# Minibinder mutations against Branchiostoma FAM136A

The starting design is a 75-residue minibinder that lays its long first helix across a mostly helical surface of the target, the Branchiostoma protein FAM136A.

Target sequence: MADAQARVEESVKTLVTDIERDYIRKMQSKMFKCSATCCDDSSASMDDVGRCIDRCSQPLSRSQQLVTNELNEFQSRLQRCARTCQDQVQDKMKAGNTNQAELTGMMEQCIGRCADTHLSLIPDIKSRLVRSLQAEMNQ

Starting design: MSSKAISLITRFLLRVELLLLKISIRFLQIEIDFLEFLRAATGGSPEIEEKLRRAEEEASRASRREREVERALAA

Near the binder's N-terminus, I9 rests on target Q28 and F32, and F12 on target Q64, V67 and T68. Midway along, L19 meets target L71, N72 and Q75, while F27 meets target Q5, L78 and I111. Farther on, F34 and F37 lie against target M93.

All structures and outcomes here are model predictions, with no experimental test behind them. Each design is built on the current lead, initially the starting design, and compared with it. Mutations are always in the binder.

## V16→T and L20→I

The calculation strongly disfavors V16→T with L20→I. T16 still touches the target's own V16, and I20 still reaches target V12 and K13, but the binder shifts and its S24 loses a hydrogen bond to target Q5. A hydroxyl facing a nonpolar partner may be costly, as may the new branching at position 20; the two cannot be separated here.

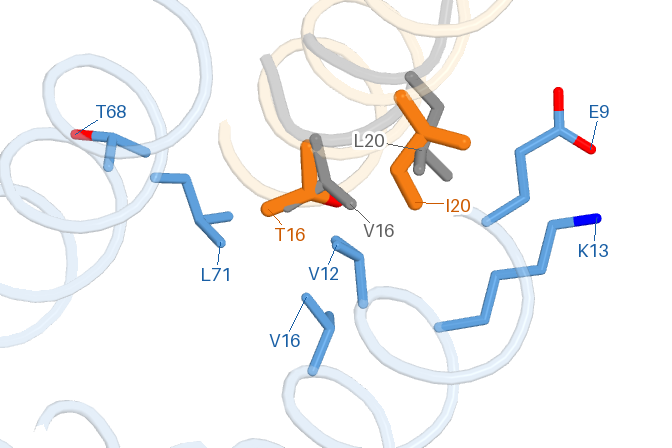
V16→T and L20→I near target V12, K13 and V16, with old side chains in gray, new ones in orange and target residues in blue. Here and below, any dashes link polar atoms that lie close in one sampled model; the text counts only contacts that most of the models share.

## F12→I and F37→L

Combining F12→I with F37→L is also heavily disfavored. I12 keeps target Q64 and touches I24, but gives up V67 and T68. Binder L8 loses its hold on target S61 and Q64, and binder L19 leaves target N72. L37 retains target M93 and adds Q90. The losses cluster toward position 12, suggesting that isoleucine cannot fill the ring's space, though either mutation could contribute.

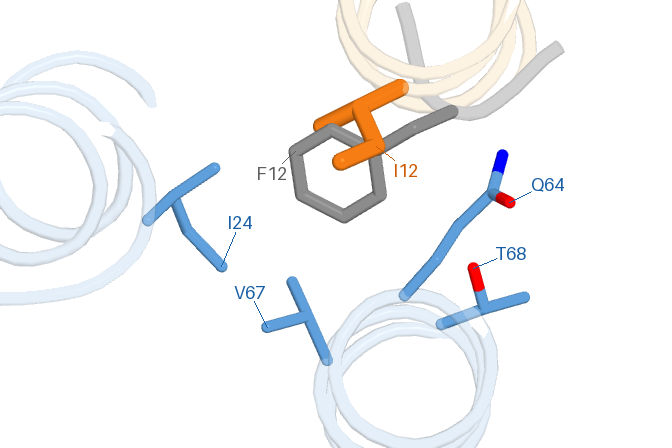
F12→I beside target I24, Q64, V67 and T68.

## F27→W and I30→T

F27→W together with I30→T is disfavored. Tryptophan keeps the phenylalanine's partners and adds target A4, while threonine stays on target A82 but loses M107. The larger ring may fit less comfortably, or the more polar threonine may cover the surface less well.

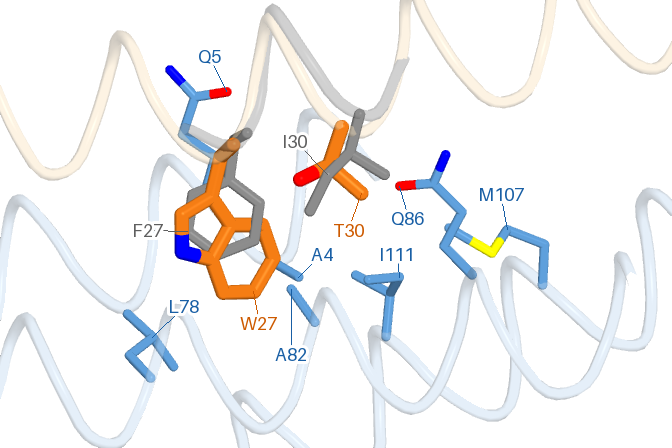
F27→W and I30→T among target A4, Q5, L78, A82, M107 and I111.

## L19→I

The calculation favors L19→I, and this design becomes the current lead. Isoleucine preserves the contacts with target L71, N72 and Q75 and also reaches T68, while binder K22 settles against target Q75. Since the two side chains are equally large and similarly hydrophobic, the gain probably comes from shape: branching closer to the backbone seems to suit this stretch of target helix.

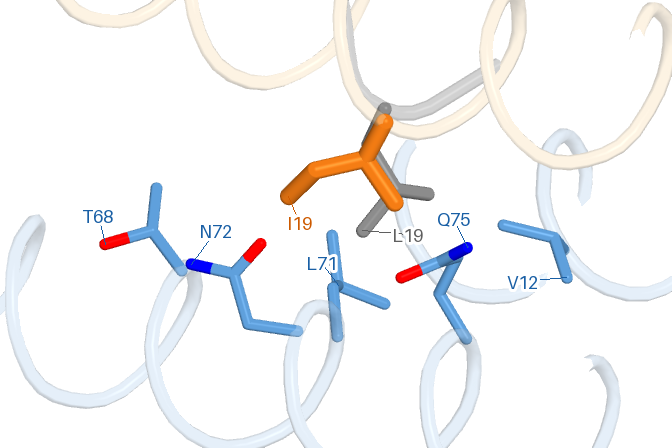
L19→I facing target T68, L71, N72 and Q75.

## F12→Q

On its own, F12→Q is disfavored. In the current lead, the ring spans target I24, Q64, V67 and T68. Glutamine hydrogen-bonds to target T68 and the backbone of Q64, but abandons I24 and V67. The new polar bonds apparently do not repay the lost hydrophobic cover.

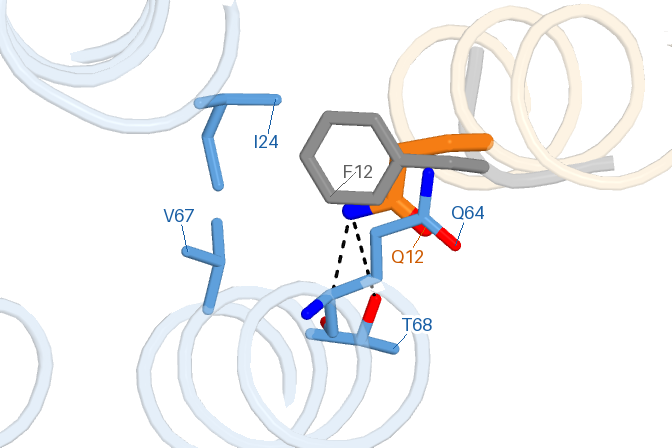
F12→Q with target I24, Q64, V67 and T68.

## I9→R and F12→M

The pair I9→R and F12→M is disfavored by the calculation. R9 forms a salt bridge with target E20, but leaves target F32 and brings its positive charge close to target R25. M12 touches target I24 and Q64 without reaching V67 or T68. Both positions surrender nonpolar contact, so either could be responsible.

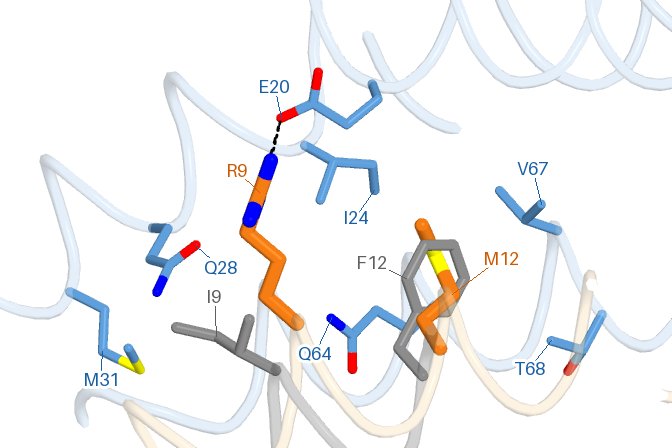
I9→R and F12→M near target E20, I24, Q28, Q64, V67 and T68.

## S24→K

S24→K makes little difference to the calculation, and serine stays. Its hydrogen bonds to target Q5 and E9 give way to a lysine that simply leans on Q5, with no salt bridge to E9. Those bonds seem to offer little net advantage, perhaps because water can satisfy the same groups.

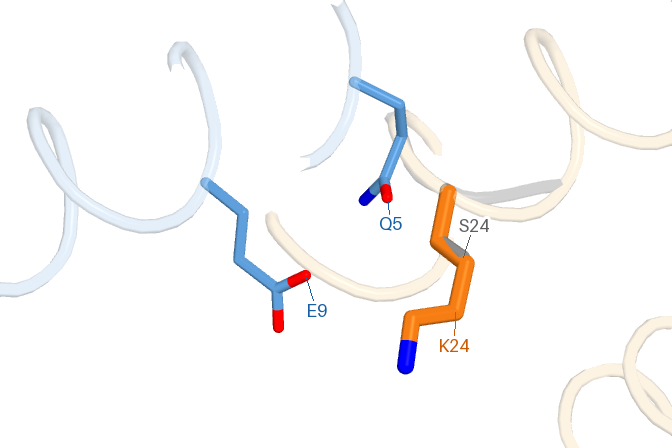
S24→K next to target Q5 and E9.

## I23→V

Shortening the side chain with I23→V is disfavored. Both residues lie against target Q75, so the contacts do not explain the result. Valine's missing carbon may leave the interface a little less well filled.

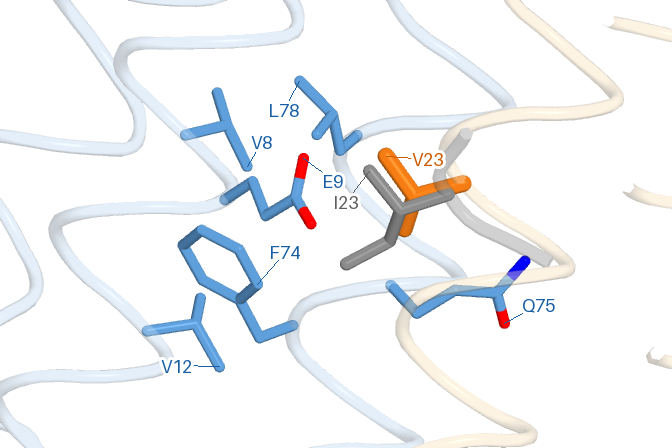
I23→V amid target V8, V12, F74, Q75 and L78.

## R26→M and F37→R

R26→M with F37→R is favored, and both mutations pass into the current lead. R26 sits on target Q79, close to the like charge of target R83; methionine keeps Q79, removes that pairing and reaches target L78. R37 holds on to target M93 and trades L103 for Q90. Nearby, binder L38 gains target M93, and binder T42 and I48 meet target Q100. Less repulsion and added nonpolar contact at position 26 are a plausible explanation, but neither mutation is isolated.

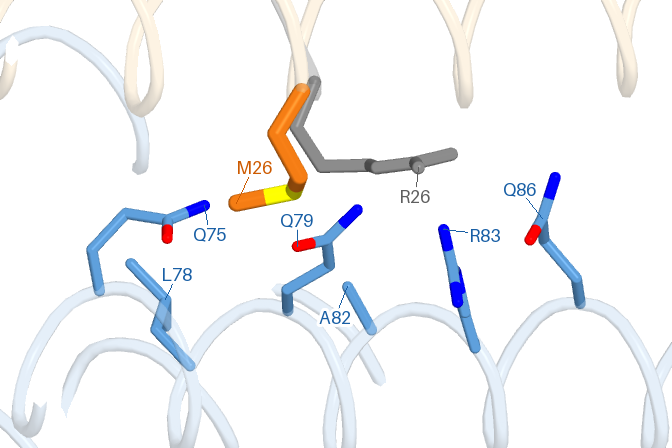
R26→M beside target L78, Q79 and R83.

## F12→N and L20→E

The calculation disfavors F12→N paired with L20→E. N12 hydrogen-bonds to target Q28 but loses all the ring's partners, and binder I9 comes away from target Q28 and F32. E20 touches target K13 without forming a salt bridge and loses V12. The result fits the earlier replacements of F12, although the glutamate may share the cost.

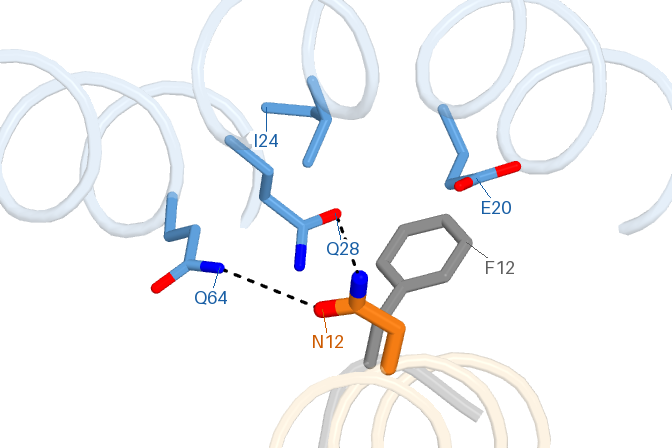
F12→N near target E20, I24, Q28 and Q64, with the old binder laid onto the new pose.

## K22→L and I30→E

K22→L with I30→E is neither favored nor disfavored, and the pair is not kept. Leucine lies on target Q75 as lysine does. E30 retains target A82, touches R83 and hydrogen-bonds to Q86, while binder D33 loses its own bond to that glutamine. One polar interaction may simply be replacing another.

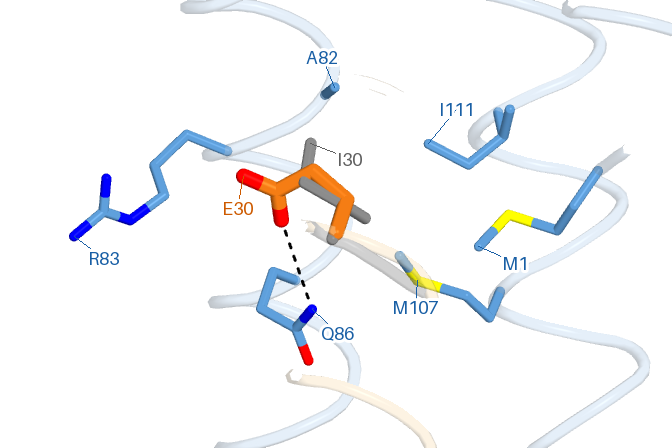
I30→E facing target A82, R83 and Q86.

## I30→L

With I30→L the outcome is essentially unchanged, so isoleucine remains. Leucine covers the same target residues, A82 and Q86, and the bond from binder D33 to target Q86 again disappears without evident cost. Position 30 seems less particular about branching than position 19.

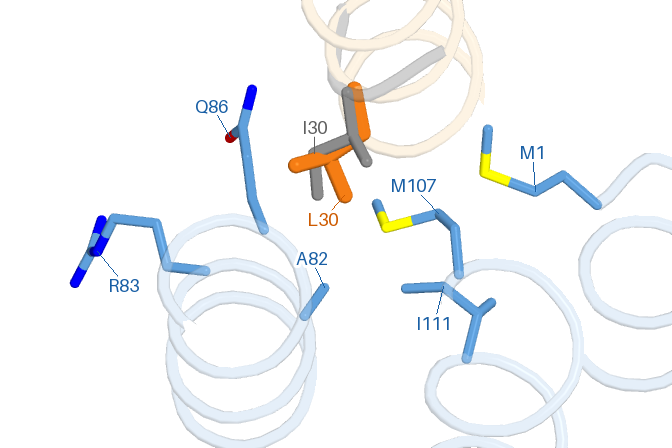
I30→L against target A82 and Q86.

## E31→S

The calculation is indifferent to E31→S, which is not carried forward. Glutamate rests on target M1, whereas the shorter serine only grazes it. That methionine sits outside the helices at the tip of the chain and probably offers little support.

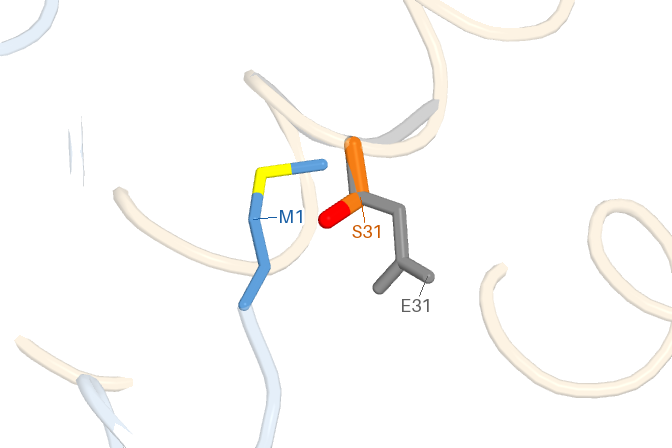
E31→S near target M1.

## L20→S

L20→S comes out about level with the current lead, which keeps its leucine. Contact with target V12 and K13 is lost, and serine finds no lasting partner. Binder S24 also loses its bond to target Q5. Leucine thus appears dispensable, which hints that V16→T and F12→N matter in the earlier pairs, though isoleucine or glutamate at position 20 could carry penalties that serine avoids.

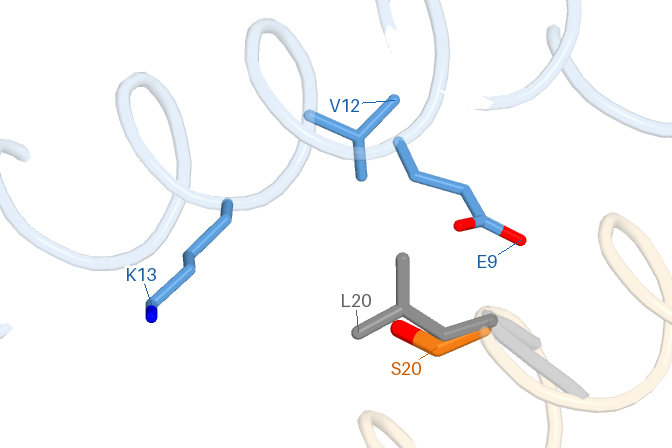
L20→S opposite target E9, V12 and K13.

## F27→K

F27→K is disfavored by the calculation. The ring lies among target A4, Q5, V8, L78 and I111, and lysine keeps only Q5. Binder S24 loses its bond to target Q5, and binder I30 leaves target Q86. A flexible, charged side chain is likely a poor match for this largely hydrophobic pocket.

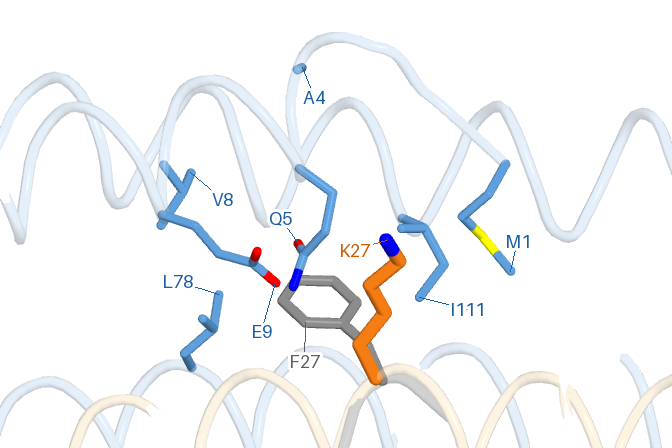
F27→K among target A4, Q5, V8, L78 and I111.

## E47→Q

Removing a charge from the binder's second helix with E47→Q has no clear effect, and the current lead stands. Glutamate only brushes target Q100, and glutamine makes no persistent contact, as suits a peripheral position. Far away, binder R15 gains hydrogen bonds to target Q65 and T68, without apparent benefit.

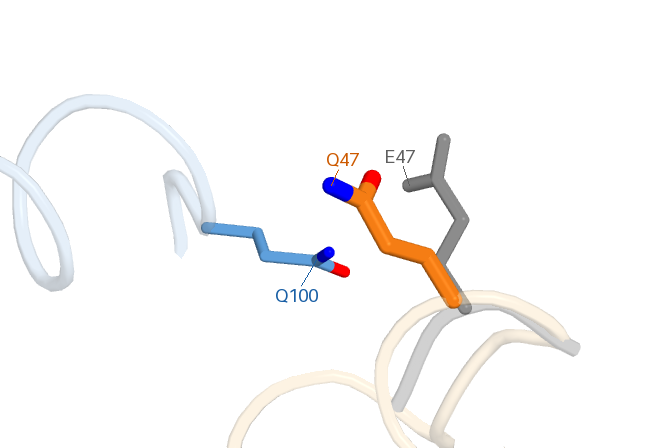
E47→Q near target Q100.

## E31→L and R37→S

E31→L plus R37→S leaves the calculation about where it is, and neither is adopted. Leucine takes over the contact with target M1. Serine still touches target M93 and now hydrogen-bonds to Q90, while binder I30 and D33 let go of target Q86. Unless the mutations offset each other, position 37 does not need arginine's length or charge.

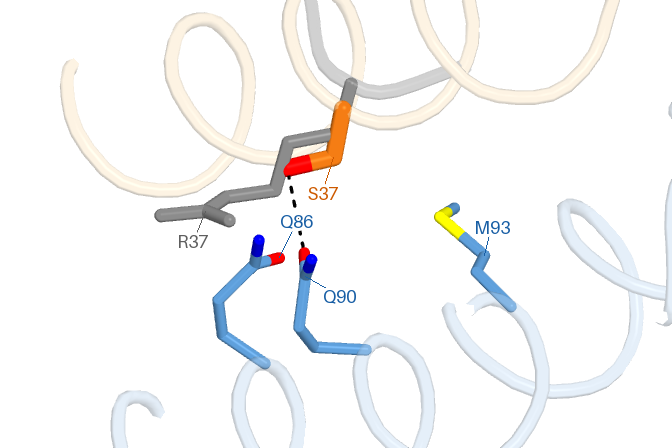
R37→S beside target Q86, Q90 and M93.

## The resulting design

The best design overall carries L19→I, R26→M and F37→R. The calculation strongly favors it over the start and predicts its interface with confidence.

Final sequence: MSSKAISLITRFLLRVELILLKISIMFLQIEIDFLERLRAATGGSPEIEEKLRRAEEEASRASRREREVERALAA

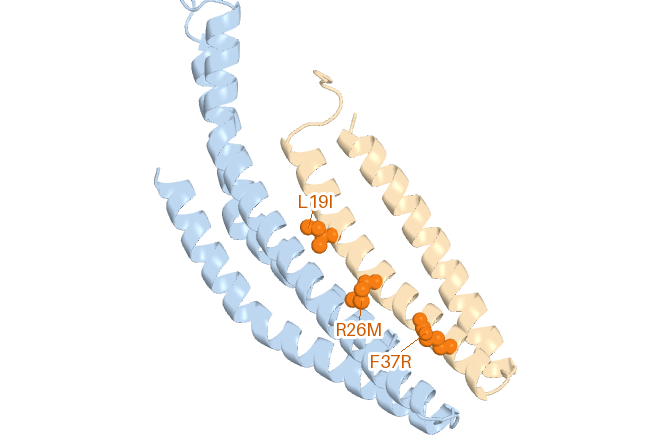
The whole final complex, with the target in pale blue, the binder in pale orange and side chains that differ from the start as orange spheres.

## What this target wants from a binder

The predictions favor a long helix with a well-fitted hydrophobic face. They favor phenylalanine at binder position 12, over target I24, Q64, V67 and T68, and at position 27, against target V8, L78 and I111. Between the rings, isoleucine is preferred to leucine at 19 and to valine at 23. Methionine at 26 suits target L78 and avoids a positive charge near target R83, although its benefit is seen only alongside F37→R.

Binder L8, F34 and L38 extend the modelled interface but are never varied, and I9 and V16 change only in disfavored pairs, so keeping them nonpolar is the cautious choice. Positions 20, 24, 30, 31 and 47 each accept a substitution with little predicted effect, and 22 and 37 appear tolerant within pairs.

The changes to avoid, according to the calculation, are shrinking the central hydrophobic side chains and exchanging either key ring for a polar or charged residue, even when the exchange brings new hydrogen bonds.